Mutating a nanobody against Q9FT69

The target is the protein with UniProt accession Q9FT69, possibly just one of its domains.

Target sequence: LSTWVAHKDCLVLAATGSGKSLCFQIPALLTGKVVVVISPLISLMHDQCLKLSRHKVSACFLGSGQLDNCIEEKAMQGMYQIIYVCPETVVRLIKPLQKLAKTHGIALFAIDEAHCVSKWGHDFRPHYRKLSVLRENFCASNLEFLEYDVPIMALTATATVNVQEDILESLHLSKET

Starting nanobody: QLQLVETGGGLVKPGGSLRLSCVVSGFTFSWYAMAWVRQAPGKELEWVSGISPSGGRIYYKDSVKGRFTISTDNAKNTLYLQMSSLKPEDTAVYYCARYSKDWTKTMFDYWGQGTQVTVSS

Here is the predicted structure of the unmutated complex.
Amino acid sequence: LSTWVAHKDCLVLAATGSGKSLCFQIPALLTGKVVVVISPLISLMHDQCLKLSRHKVSACFLGSGQLDNCIEEKAMQGMYQIIYVCPETVVRLIKPLQKLAKTHGIALFAIDEAHCVSKWGHDFRPHYRKLSVLRENFCASNLEFLEYDVPIMALTATATVNVQEDILESLHLSKET
Amino acid sequence: QLQLVETGGGLVKPGGSLRLSCVVSGFTFSWYAMAWVRQAPGKELEWVSGISPSGGRIYYKDSVKGRFTISTDNAKNTLYLQMSSLKPEDTAVYYCARYSKDWTKTMFDYWGQGTQVTVSS
């Protein structure tokens, strides 16, 4: 498990079942700010939301697989502490998410299954390579109401050194800042 | 008064088929999205499939896609899950569940009692 949590951005390397999702769930509970989680599969997002619902944490997912048209509007109004989104959906929602950051605060963006960004991994997903827009659109230099950049946390259970380097480079992550 | 009652579970050999039914009462069935959620012994709840109130949008977990079909019959207030090409890993208790209209409180606000599906030689 990486000890990079103390920095603005981090890469979390943790085995499946080791409590990897707690790394982004706890900041939401402690800060009261929204955490946005990028996830590649609708079934994973369903299962995570179901688990959180049973622990009485308000959560939703947006994008493919969402059957309730009103959920996105409510999410952008700050009604959910944790918002799961598909990679393609988060790119579409950049402007609404900037407004959410201003009105309610975004504690971090979590990129789950971050190895999907790498063509060298076994589970490459092209929309993951577009996620560098999160750094560009949620930095303090571009948004006057932000005191600090919104942290980006990348998480994966399986990554070789080459995949880890590709994650850091493709997502424009800093290990030390 | 609101009830969701699953039926149709049982023991079946690998490769076999079952149809699960969930009869609904106490609310206007056509106003709510519905789902099938399952739980294998010792495992977490796992979403299997969901269907919009109109039936026009349907989603499946990847591992069941092509083998399971979710459907509704509004005249009978019944949700179905047609399962074919069953595998031992499909063994679980299957629940029908109603999506809440207010996910700030819960994702699924009503659940059936569950019906057991066992796939074994």

All structures and binding outcomes here come from computation; none has been measured.

1. What happens when the starting binder takes I51M, Y99H and F108L? Its I51 grazes target L67, its Y99 hydrogen-bonds to target H46 and rests against H46 and L67, and its F108 leans on target L50. Result: The design is predicted to bind far worse, and the start remains the working design. No reliable pose emerges, so the new contacts are unknown. Shrinking two CDR3 aromatic residues may leave gaps at the interface, but no single mutation can be blamed.

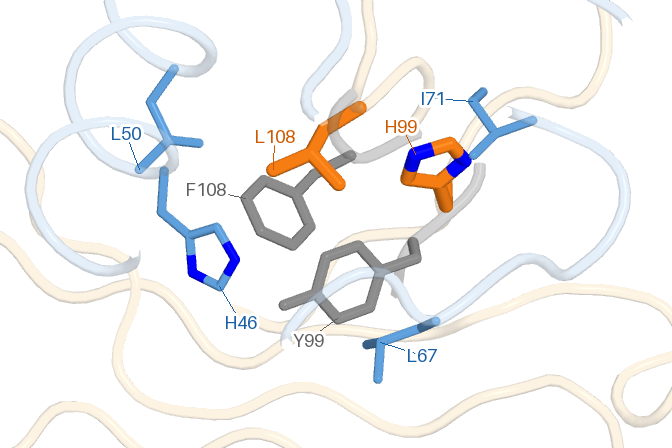
Binder mutations Y99H and F108L, with old side chains in gray, new ones in orange, and target H46, L50, L67 and I71 in blue. Dashes in these pictures mark polar contacts in a single prediction; the discussion ignores those that don't recur across predictions.

2. How about R57K with W103L? Binder R57, in CDR2, lies against target L67 and hydrogen-bonds to N69 and the backbone of Q66 and L67. Binder W103, in CDR3, nestles among target C60, F61, I71 and Y80. Result: Computed binding goes down sharply, with no trustworthy pose, and both mutations are dropped. Lysine probably cannot reproduce arginine's spread of hydrogen bonds, nor leucine cover tryptophan's broad surface, though either loss could dominate.

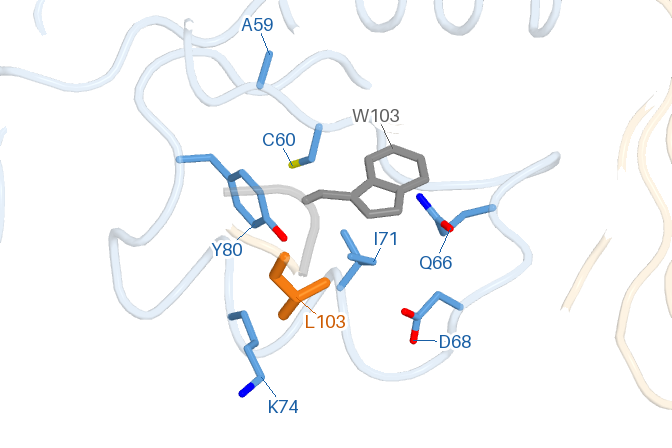
Binder mutation W103L, with target residues including C60, I71 and Y80.

3. What do W31H and K105N do? Binder W31, in CDR1, has no stable target contact, while K105, in CDR3, only brushes target S53. Result: This design underperforms in silico and is set aside. The new residues touch no more or less than the old, so the contacts do not explain the decline.

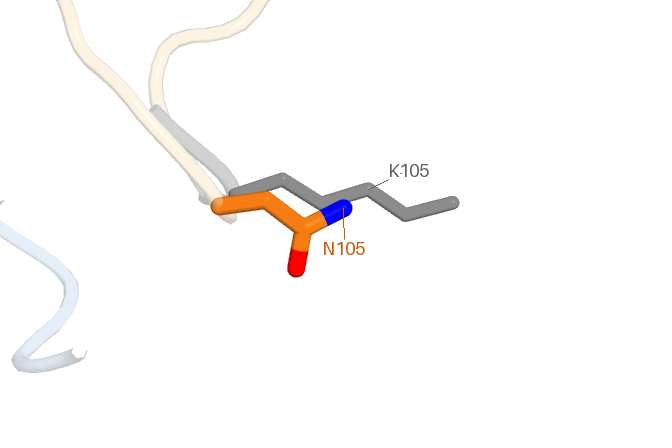
Binder mutation K105N, with no target residue near enough to draw.

4. Suppose W31H comes with K105R and F108Y instead? Of the three original binder residues, only F108 presses against the target, at L50. Result: Computed binding stays about level, and the working design is unchanged. Binder H31 makes no steady contact, R105 brushes target S53, and Y108 still meets target L50. Tyrosine plausibly preserves the packing because it keeps the aromatic ring.

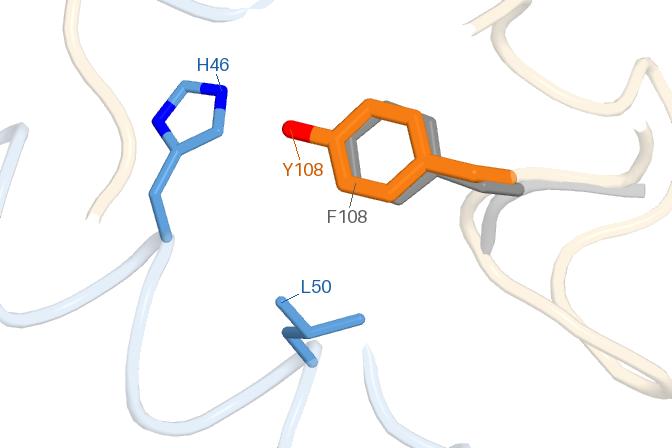
Binder mutation F108Y, with target H46 and L50.

5. What if W31H and K105R are joined by A33H? Binder A33, in CDR1, sets its methyl group against L67 in a target loop. Result: The design is inferior by the score and is not kept. Binder H33 reaches both target L67 and D68, while contacts at the other two positions are unchanged. The ring may be too bulky here; touching more of the target need not mean fitting it better.

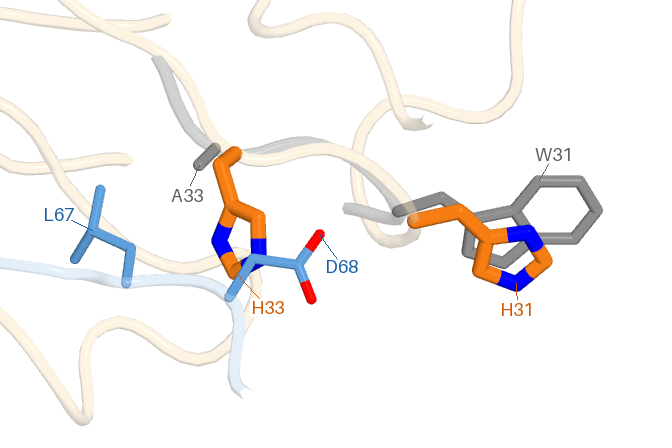
Binder mutations A33H and W31H, with target L67 and D68.

6. And if W31H and K105R come with A33N, again replacing the alanine beside target L67? Result: This combination is predicted to bind better and becomes the working design. Binder N33 keeps the contact with target L67 and adds a hydrogen bond to its backbone; H31 and R105 gain nothing. Only position 33 differs from design 5, so asparagine is favored over histidine, perhaps because a compact amide fits more easily beside the loop.

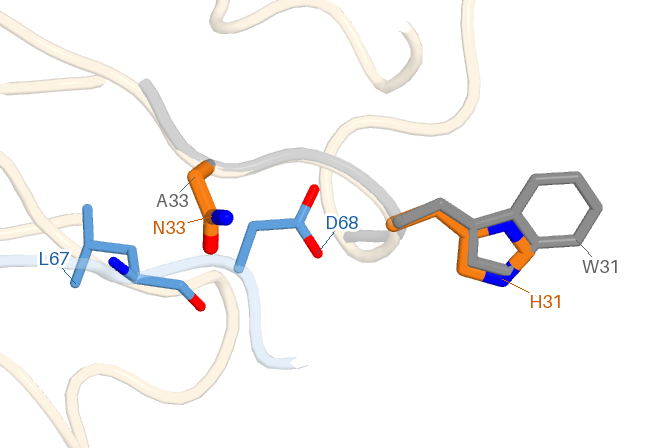
Binder mutations A33N and W31H, with target L67 and D68.

7. Where do H31S, N33Q and G50S take us? Binder H31 has no steady partner, N33 bonds to the backbone of target L67, and G50, in CDR2, grazes that same leucine. Result: Computed binding goes down, so design 6 stays. Binder Q33 retains the backbone bond and also reaches target D68, S50 skims target H46 and L67, and S31 remains unengaged. Elsewhere, binder W47 and R57 lose their hydrogen bonds to target H46 and N69, respectively, and binder Y99 leaves target L67. The longer glutamine may shift the interface, although its effect is not isolated.

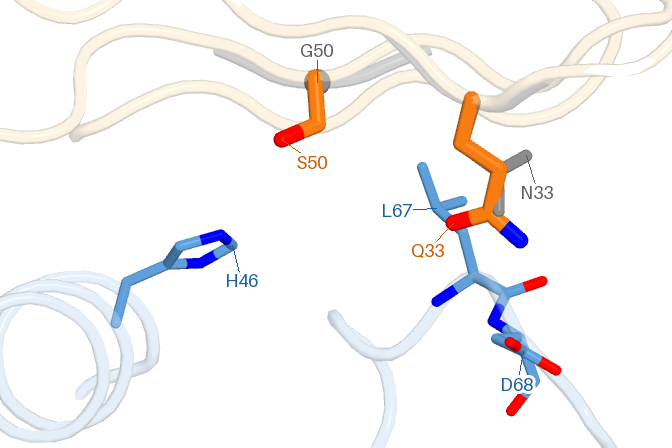
Binder mutations N33Q and G50S, with target H46, L67 and D68.

8. What if H31S and G50S are paired with A35G, leaving N33 in place? Binder A35, like H31, sits in CDR1 without lasting target contact, and G50 just reaches target L67. Result: The design slightly outperforms design 6 in silico and takes over as the working design. Binder S31 and G35 stay unengaged, S50 skims target H46 and L67, and binder F108 gains contact with target H46. The binder also loses N33's bond to the target L67 backbone, W47's bond to target H46, and Y99's contact with target L67. The new packing may compensate, and the N33 hydrogen bond appears dispensable.

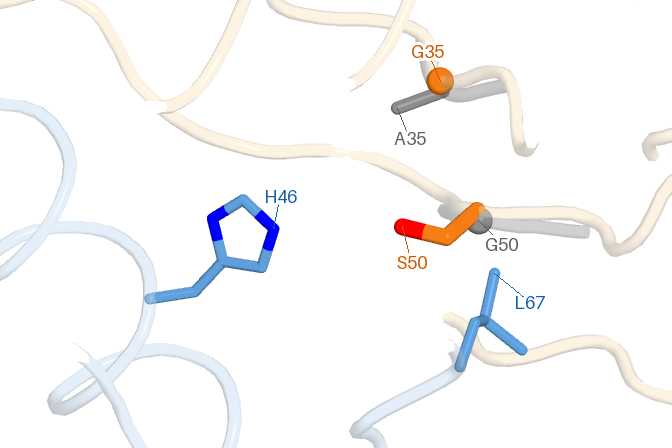
Binder mutations G50S and A35G, with target H46 and L67.

9. What comes of S31R, G35A and R105K? None of these binder positions holds a steady target contact in the working design, and the latter two mutations restore starting residues. Result: Computed binding goes up slightly, and all three are carried forward. The new residues make no steady contacts either, and binder W103 loses a contact with target Q66. These observations leave the gain unexplained.

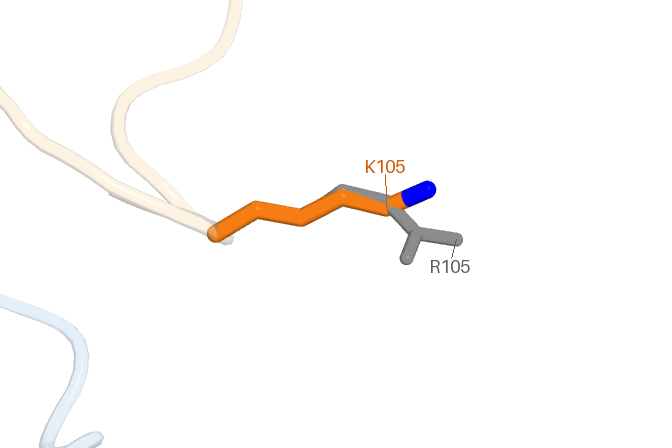
Binder mutation R105K, with no target residue close enough to show.

10. How does the framework mutation K65Q fare? Binder K65 has no regular partner on the target. Result: The design is about equal by the score, so design 9 stays. Binder Q65 is likewise unengaged. A salt bridge appears between binder E44 and target K51 without evident benefit, possibly because water competes for the charged groups.

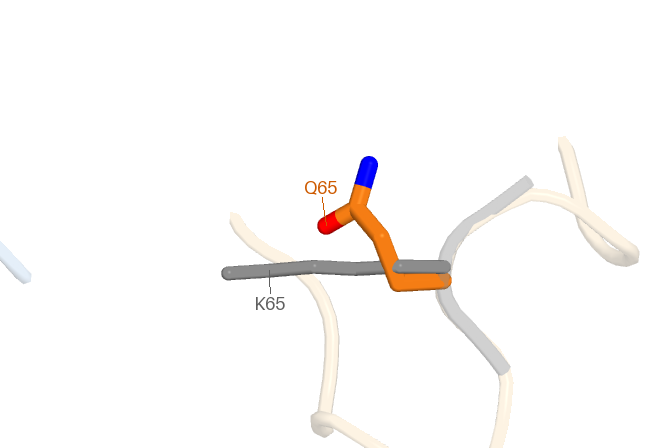
Binder mutation K65Q, with no target residue within drawing range.

11. What would you expect from R31S and K61R? Binder R31 has no stable contact, and framework K61 lightly touches target S43. Result: The design is predicted to bind about as well as the working design and is not adopted. Binder R61 settles against target S43 and forms a salt bridge with target D47, binder W103 regains target Q66, and S31 stays free. The new contacts may be worth little, or R31S may offset them.

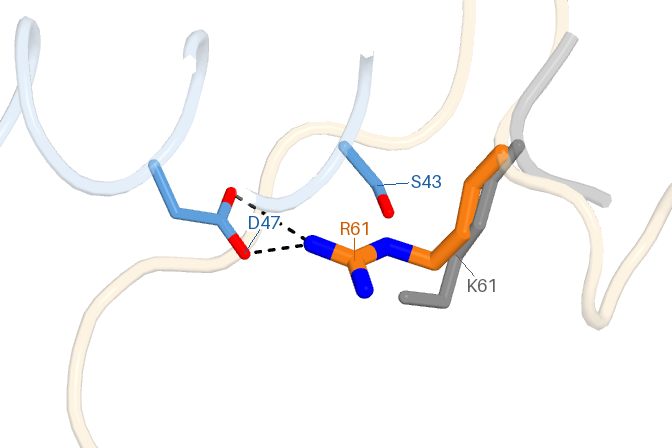
Binder mutation K61R, with target S43 and D47.

12. What does S50N do alone? Binder S50 makes only glancing contact with target H46 and L67. Result: Computed binding hardly moves, and serine is retained. Binder N50 rests on target L67 and hydrogen-bonds to the backbone of target G65, while binder Y59 gains contact with target S64. The added bond may merely repay the cost of stripping water from the amide.

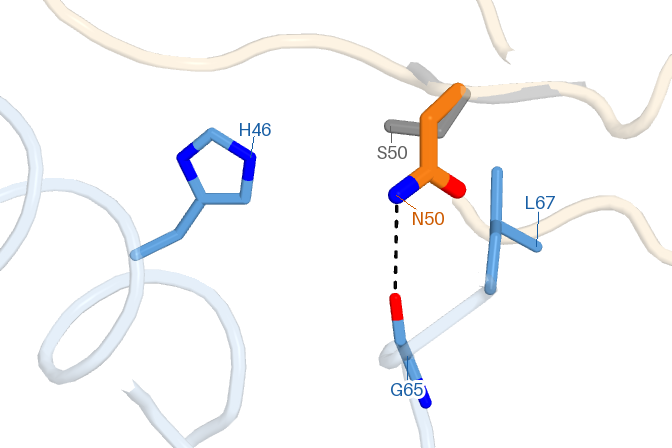
Binder mutation S50N, with target H46, G65 and L67.

13. And S50D, together with R31S and K105R? Binder S50 skims target H46 and L67, while the other two have no steady partners. Result: The design underperforms in silico and is discarded. Binder D50 hydrogen-bonds to target H46 and lies against L67; S31 and R105 remain unengaged. Binder Y59 gains packing and a backbone hydrogen bond with target S64. However, binder W47 loses its packing against target I42, and binder Y99 and M107 lose theirs against target H46. A negative charge may unsettle this largely nonpolar cluster, though the accompanying mutations could contribute.

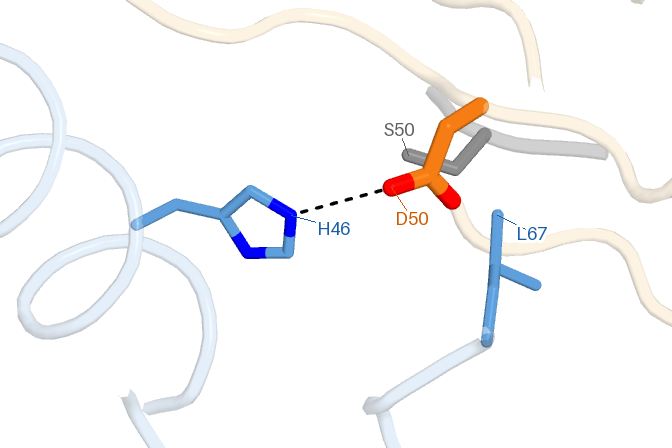
Binder mutation S50D, with target H46 and L67.

14. What follows from S52N with K105R? Binder S52, in CDR2, grazes target L67, and K105 has no lasting contact. Result: The design performs about the same in silico, so neither mutation is kept. Binder N52 still only grazes target L67 and R105 finds no partner, suggesting that both changes are peripheral.

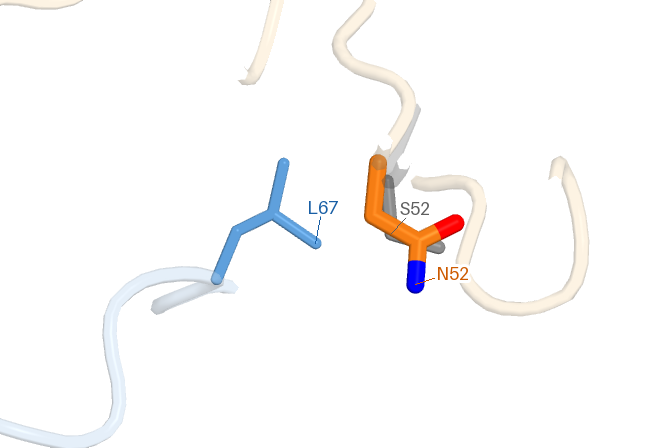
Binder mutation S52N, with target L67.

The best overall is design 9, which differs from the start by W31R, A33N and G50S. It is predicted to bind far better than the starting nanobody, with moderate confidence in the modelled interface.

Final sequence: QLQLVETGGGLVKPGGSLRLSCVVSGFTFSRYNMAWVRQAPGKELEWVSSISPSGGRIYYKDSVKGRFTISTDNAKNTLYLQMSSLKPEDTAVYYCARYSKDWTKTMFDYWGQGTQVTVSS

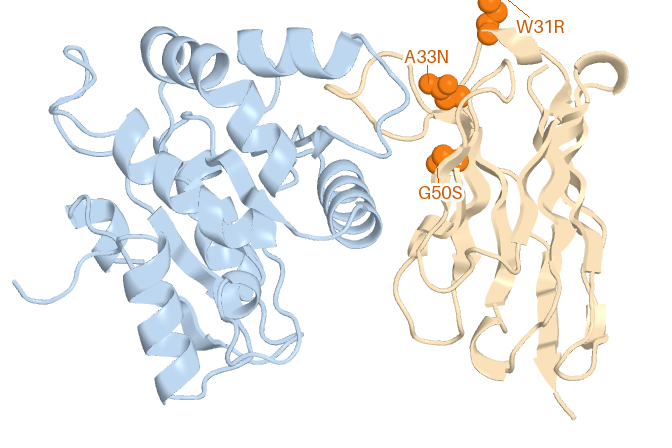
The final complex, with the target in pale blue, the binder in pale orange, and side chains that differ from the start as orange spheres.

So what does this target want from a binder? The predictions favor large nonpolar side chains along the target's helical surface from I42 to R54, supplied by binder L45, W47, Y99, M107, F108 and W111. Binder W103 spreads its broad ring over target C60, F61, I71 and Y80, with binder T104 beside target M79 and Y80. Hydrogen bonds accompany this packing, including binder Y99 to target H46 and binder T106 to target S53.

At the target loop around L67, the favored binder offers R57 for hydrogen bonding, aromatic Y59 for packing, a compact asparagine at 33, and neutral serine or asparagine at 50. The predictions argue against shrinking binder Y99, W103 or F108, replacing R57, placing histidine or glutamine at 33, or putting aspartate at 50, although these warnings come from designs with several mutations. An extra hydrogen bond or salt bridge does not by itself ensure better predicted binding.